# Redesigning a nanobody against a Symploca DUF433 protein

The target is a DUF433 domain-containing protein from an unclassified Symploca.

Target sequence: MSTTQVSIEHISIDPEIRFGKPCIQGTRIAVIDIVNCYLKMEESLEKIAKDYDLSLASVHAAMTYYYDHREELETRRAEGELFALEFAQDNPSLLQEKLRKFKSK

Starting nanobody: EVQLVESGGGLVQAGGSLRLSCVASGIRLGLYNMAWYRQPPGNERDWVATIVGERTKYADSVKGRFTVSRDNAKNTLYLQMNSLEPEDTATYYCWDMDFDIWGQGTLVTVSS

In silico complex, binder last:
Amino acid sequence: MSTTQVSIEHISIDPEIRFGKPCIQGTRIAVIDIVNCYLKMEESLEKIAKDYDLSLASVHAAMTYYYDHREELETRRAEGELFALEFAQDNPSLLQEKLRKFKSK
Amino acid sequence: EVQLVESGGGLVQAGGSLRLSCVASGIRLGLYNMAWYRQPPGNERDWVATIVGERTKYADSVKGRFTVSRDNAKNTLYLQMNSLEPEDTATYYCWDMDFDIWGQGTLVTVSS
Repeated sequence: MSTTQVSIEHISIDPEIRFGKPCIQGTRIAVIDIVNCYLKMEESLEKIAKDYDLSLASVHAAMTYYYDHREELETRRAEGELFALEFAQDNPSLLQEKLRKFKSK
Repeated sequence: EVQLVESGGGLVQAGGSLRLSCVASGIRLGLYNMAWYRQPPGNERDWVATIVGERTKYADSVKGRFTVSRDNAKNTLYLQMNSLEPEDTATYYCWDMDFDIWGQGTLVTVSS
């Protein structure tokens, strides 16, 4: 008898979308966007799903992914804010590239 | 359906003021790092100002004259431009640095 592990397929990473942030599959809505709406703005997951035209399953998958990667995602968010302020006067293309490299670590 | 739309540009005499708006739809603007850039005619896009949370930073050429702010209830980012000079003539763009989208721009022309 063996245990079958089931994957959740709602979250994807594409280096060309949102600087490689984990996003809800097929969209540009990042896991961290959902998290911020839920935790910082204190909106219900049902409202978030409705506002972004997402399935409730996808929104819950985003929260699951966040809790499984919480330290990494919060660190990358904080580092991205400091990076944006520190390198704000760079050319937009150069700034985008610096942000992408920074977040992909 | 996620969009940023700038407005408030126009023709103004040197020394005048304008307030630019960047209205977001499909996202909650207050959650993101946002910036204003401008593209003078025939030149590359130059950084103007950045807002991260409540912190702001400005290009040296606009410090003391320009102020970035936002109104989360209206889902709008503002650029207040005072003491305008002909060198401020450009198309002004807002950029959501996290969502990675740009508005289409609003033209500001400052005549001497």

Every structure and binding outcome here comes from computation, and none has been measured.

## 1. R55I/M97P

Computationally, the binder carrying R55I/M97P binds far less well than the starting design. In the original, Arg55 of CDR2 rests on target Leu85, and Met97 of CDR3 on target Ala84 and Leu95. The variant cannot be placed reliably. Proline may distort CDR3, but the two replacements cannot be judged separately.

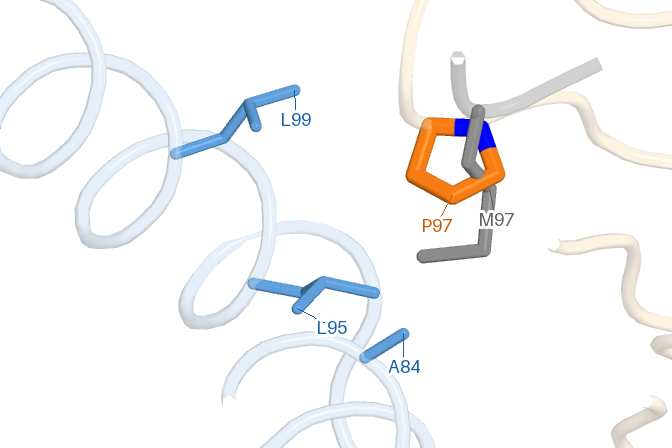
M97P beside target Ala84, Leu95 and Leu99, with the old side chain gray, the new one orange and target residues blue. Throughout, dashed lines are the polar contacts of just the one model drawn; the discussion ignores those that don't recur across predictions.

## 2. L31T/F99V

The binder is modified through L31T/F99V, and its predicted affinity falls. In CDR1, Leu31 covers target Asn36, Cys37 and Met41, whereas threonine reaches only Asn36. In CDR3, Phe99 lies against target Arg18, Arg28 and Ile29, with a backbone hydrogen bond to Arg28. Valine loses that bond and merely grazes the arginines. Reduced packing at either site could explain the drop.

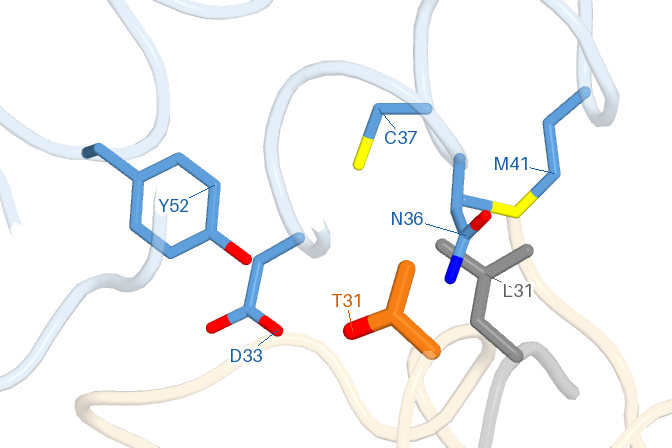
L31T with target Asp33, Asn36, Cys37, Met41 and Tyr52.

## 3. V52I

For the V52I variant, computed affinity falls sharply relative to the current lead, still the starting design. Val52 of CDR2 sits against Glu81 and Leu85 on a target helix. Isoleucine adds just one carbon, yet no dependable binding mode emerges, which suggests there is little spare room here.

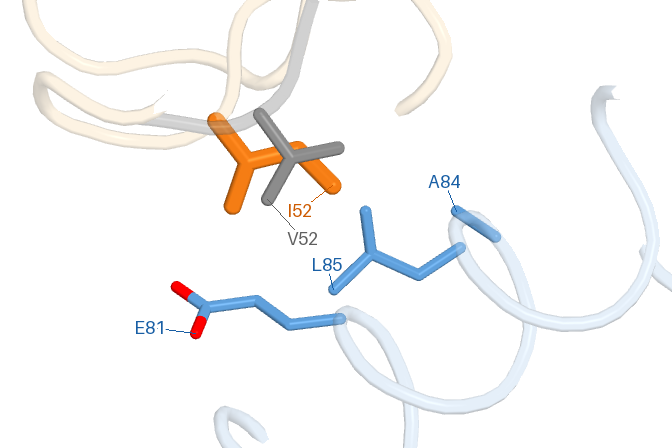
V52I against target Glu81, Ala84 and Leu85.

## 4. I27V/V52I

The modelled interaction between the target and the I27V/V52I variant suffers badly. Ile27 of CDR1 only brushes target Tyr52 in the current lead, and the variant's placement is again uncertain. V52I does comparable damage alone, so we learn little about I27V.

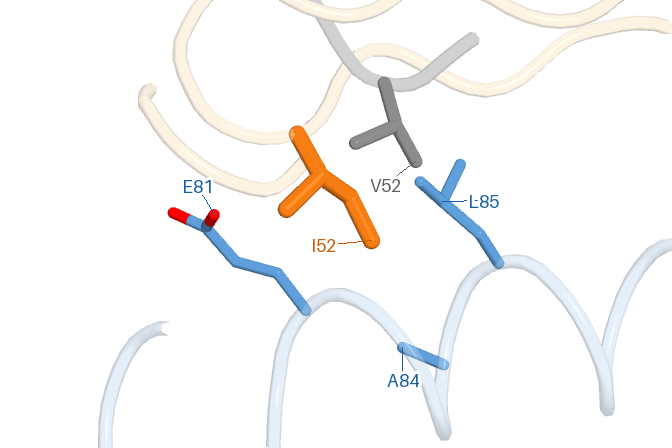
The V52I replacement of this pair, with target Glu81, Ala84 and Leu85.

## 5. N33L/D100I

The binder carrying N33L/D100I is predicted to bind much more weakly than the current lead. Asn33 of CDR1 skims target Gly80, Glu81 and Ala84, while Asp100 of CDR3 meets target Phe19 and hydrogen-bonds to Gln96. An isoleucine side chain cannot form such a bond, and leucine may crowd the helix, but without a trustworthy complex both explanations are conjecture.

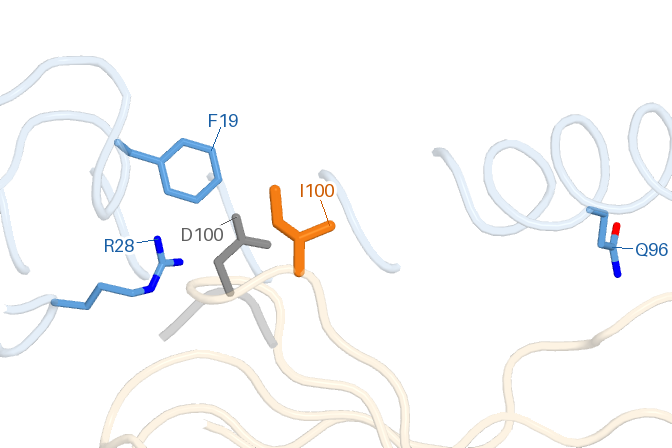
D100I near target Phe19, Arg28 and Gln96.

## 6. G26D

G26D alters CDR1, and the binder's expected affinity falls steeply. Gly26 makes only glancing contact with target Tyr52, and the variant has no well-defined placement, so contacts do not explain the loss. The loop may need glycine's backbone freedom, or may tolerate a negative charge poorly.

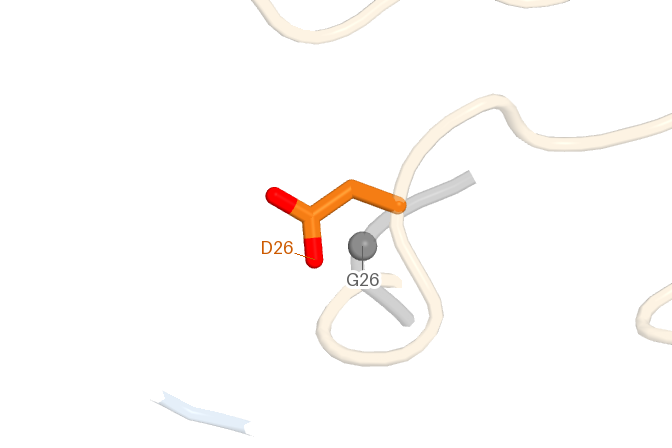
G26D, with no target residue close enough to be drawn.

## 7. N33P/K57R

For the N33P/K57R variant, predicted affinity rises, making it the current lead. Binder Pro33 settles onto target Ala84, which asparagine hardly reached. In CDR2, Arg57 keeps lysine's packing against target Leu85 but lacks its hydrogen bond to that residue's backbone. Proline plausibly offers a compact nonpolar surface and stiffens CDR1, although either replacement could carry the gain.

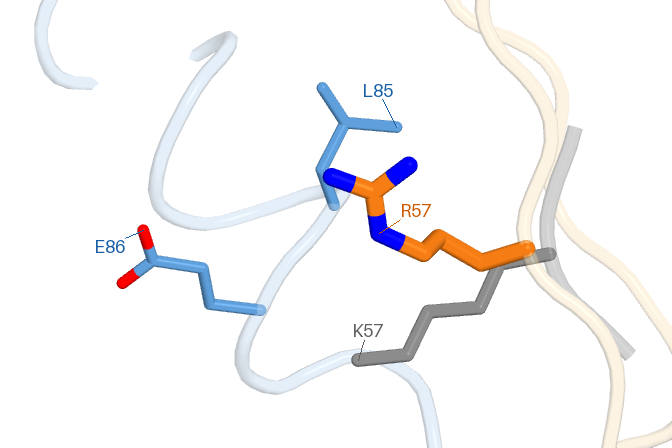
K57R beside target Leu85 and Glu86.

## 8. L31S

The computed interaction with the target is essentially unaffected by L31S, and the replacement is not kept. Binder Leu31 now lies across target Asn36, Lys40 and Met41, while serine holds no lasting contact. Meanwhile, binder Arg28 gains a backbone hydrogen bond to target Tyr52. That may compensate, or the leucine may contribute less than its contacts suggest.

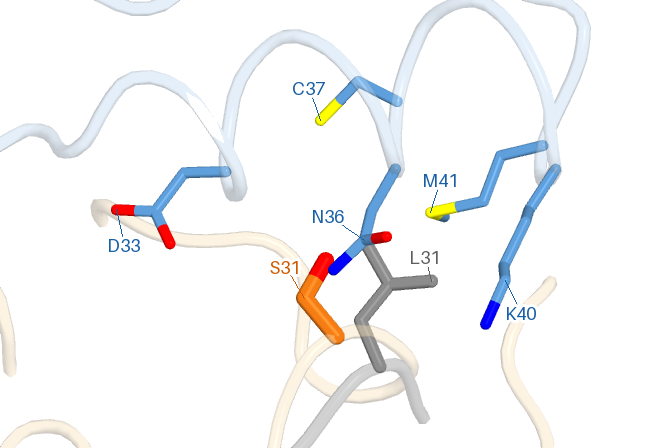
L31S with target Asp33, Asn36, Cys37, Lys40 and Met41.

## 9. R28V/D98Q

Computationally, the binder carrying R28V/D98Q compares very unfavorably with the current lead. Arg28 of CDR1 forms salt bridges with target Glu43 and Asp51 and lies along Cys37 and Met41. Asp98 of CDR3 pairs with target Arg18 and Lys21. The variant finds no convincing orientation, probably because it gives up charge pairing at both sites.

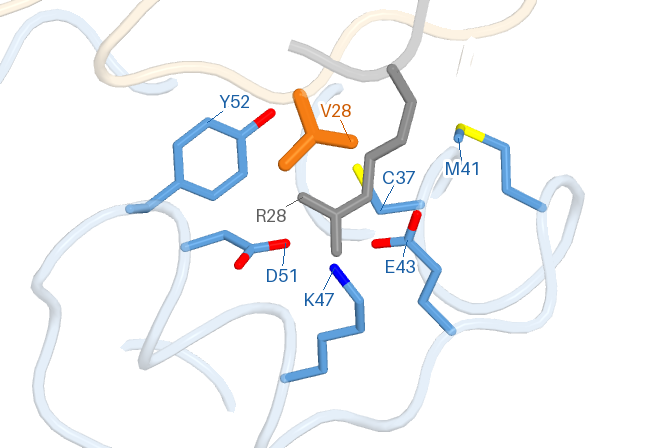
R28V among target Cys37, Met41, Glu43, Lys47, Asp51 and Tyr52.

## 10. G53N

With G53N in CDR2, the binder's modelled affinity rises. Glycine has no persistent partner, whereas asparagine hydrogen-bonds to target Lys40 and Glu81. An amide both accepts and donates hydrogen bonds, which likely suits these oppositely charged neighbors. The current lead now carries N33P/G53N/K57R.

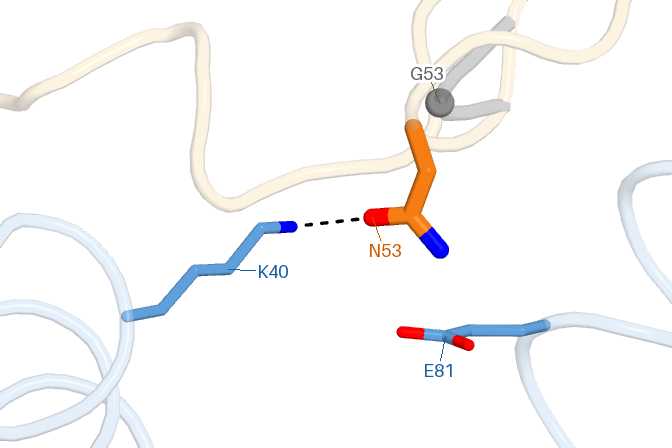
G53N with target Lys40 and Glu81.

## 11. G26A/V52A

For the G26A/V52A variant, predicted affinity falls below that of the current lead. Binder Ala26 grazes target Tyr52 just as glycine does. Binder Val52 spans target Glu81, Ala84 and Leu85, but alanine retains only Leu85. The hydrogen bonds of binder Asn53 also vanish, and Asp100 leaves target Phe19. Alanine probably underfills position 52, though a backbone cost at position 26 remains possible.

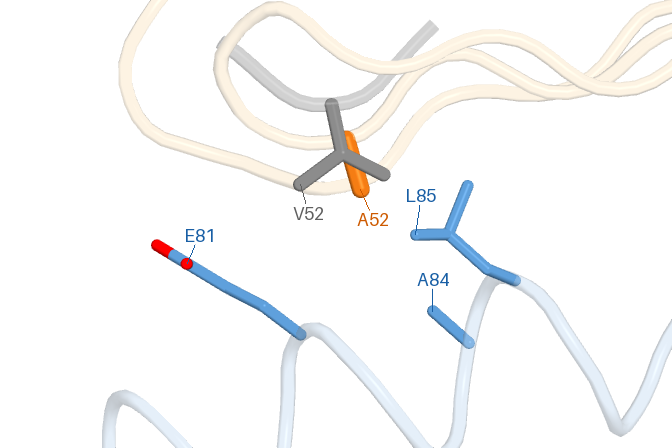
V52A facing target Glu81, Ala84 and Leu85.

## 12. R28E/F99Y

The predicted interaction between the target and the R28E/F99Y variant suffers severely. Binder Glu28 still touches target Met41, but forfeits arginine's salt bridges and brings negative charge close to target Glu43. Binder Tyr99 keeps the contact with target Arg18 and the backbone bond to target Arg28, while losing the packing on the latter. Binder Asn53 also releases target Lys40. Charge reversal looks the likelier cause, but it is not tested alone.

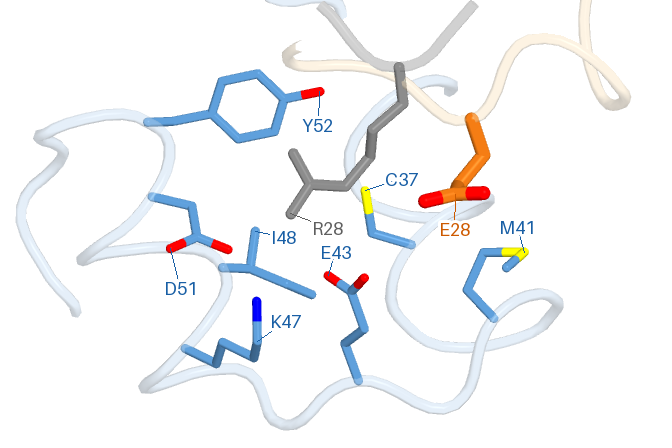
R28E among target Cys37, Met41, Glu43, Lys47, Ile48, Asp51 and Tyr52.

## 13. D98I

The binder carrying D98I is computed to bind less well than the current lead. Its Asp98 forms salt bridges with target Arg18, Lys21 and Lys103, whereas isoleucine simply leans on Arg18. The neighbors loosen too: binder Phe99 loses its backbone bond to target Arg28, and Asp100 its contact with target Phe19. The carboxylate appears to anchor this stretch of CDR3.

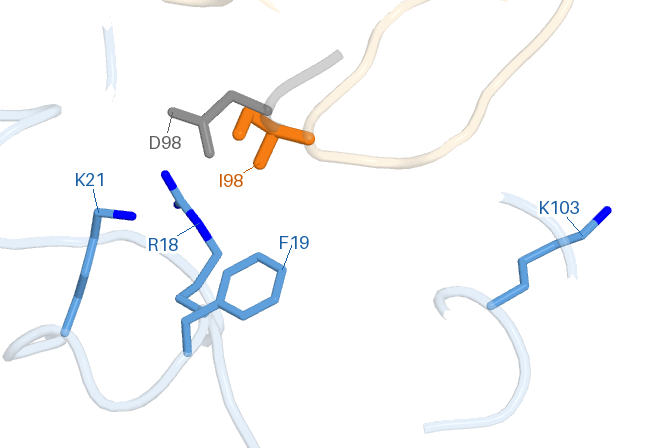
D98I with target Arg18, Phe19, Lys21 and Lys103.

## 14. P33E/D98N

The binder is changed through P33E/D98N, and its expected affinity drops greatly. Where Pro33 rested on target Ala84, glutamate now sits near the like charge of target Glu81. Binder Asn98 hydrogen-bonds to target Lys21 and makes a backbone bond to Arg18, but the salt bridges are gone, as is the bond from binder Asn53 to target Lys40. Repulsion and lost attraction may both contribute.

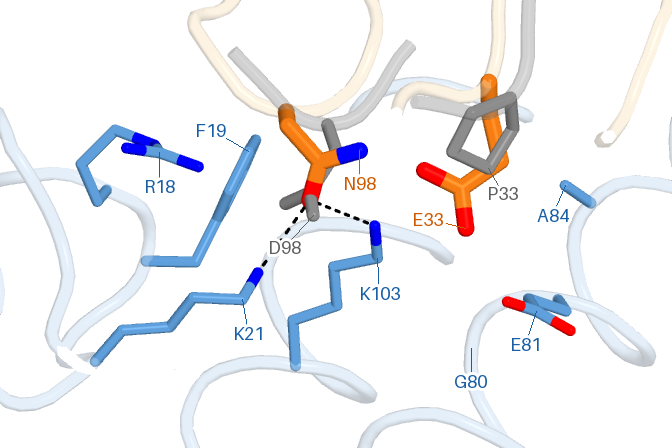
D98N and P33E with target Arg18, Phe19, Lys21, Gly80, Glu81, Ala84 and Lys103.

## 15. Y32H/N53G

For the Y32H/N53G variant, modelled affinity rises, and it becomes the current lead. His32 of CDR1 preserves tyrosine's hydrogen bond to target Asp33 without the packing, while binder Gly53 surrenders the bonds to target Lys40 and Glu81. These contacts do not account for the gain.

However, this design differs from variant 7 only by Y32H and surpasses a design that had already beaten that variant, which points to histidine. Perhaps its smaller, polar ring sits more comfortably beside the carboxylate.

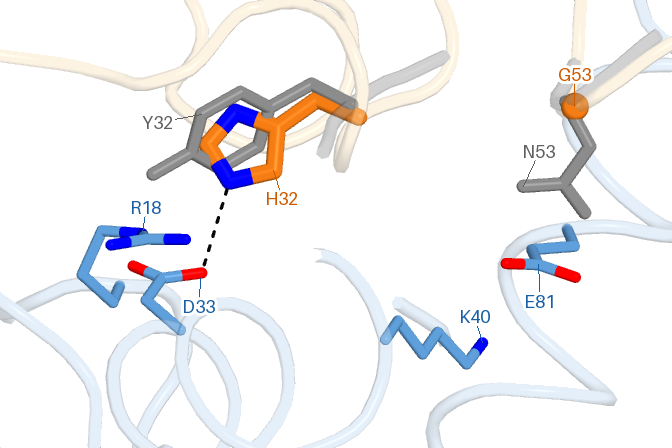
Y32H and N53G with target Arg18, Asp33, Lys40 and Glu81.

## 16. I27L/M97E

The computed interaction suffers heavily with I27L/M97E, so the current lead stands. Binder Leu27 loses isoleucine's faint contact with target Tyr52. Binder Met97 nestles against target Ala84 and Phe87, whereas glutamate only skirts Phe19, Phe83 and Ala84. The nanobody shifts, bringing its Leu31 onto target Lys40 and breaking the bond from His32 to target Asp33. A charge on this nonpolar patch is the plausible cause, although I27L may share the blame.

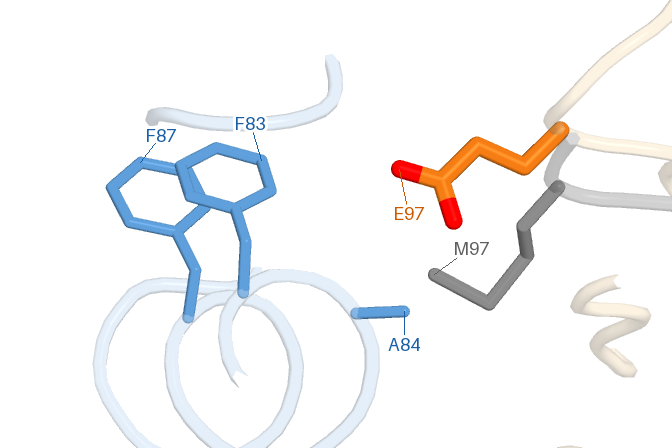
M97E near target Phe83, Ala84 and Phe87.

## What this target wants

The best design is variant 15, which carries Y32H/N33P/K57R. It is predicted to bind far better than the starting nanobody, with moderate confidence in the modelled interface.

Final sequence: EVQLVESGGGLVQAGGSLRLSCVASGIRLGLHPMAWYRQPPGNERDWVATIVGERTRYADSVKGRFTVSRDNAKNTLYLQMNSLEPEDTATYYCWDMDFDIWGQGTLVTVSS

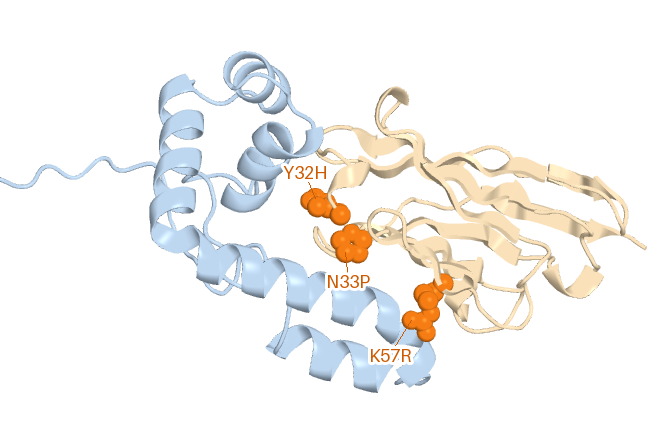
The whole final complex, with the target pale blue, the binder pale orange and side chains that differ from the start as orange spheres.

The predictions favor complementary charges on CDR1 and CDR3: arginine at binder position 28 for target Glu43 and Asp51, and aspartate at 98 for target Arg18 and Lys21. Next to that aspartate, the favored design keeps Phe99 against target Arg18 and Arg28, and Asp100 against target Phe19.

Along the target helix from Glu81 to Phe87, they favor closely fitted nonpolar side chains, namely binder Pro33, Val52 and Met97, with Arg55 and Arg57 lying over target Leu85. Histidine is preferred to tyrosine at binder position 32, opposite target Asp33, while position 31 accepts leucine or serine.

Single replacements in the binder argue against enlarging Val52, making Asp98 hydrophobic or putting aspartate at 26. With less certainty, since the evidence comes from paired replacements, the predictions also disfavor acidic residues at 28, 33 and 97, and proline at 97.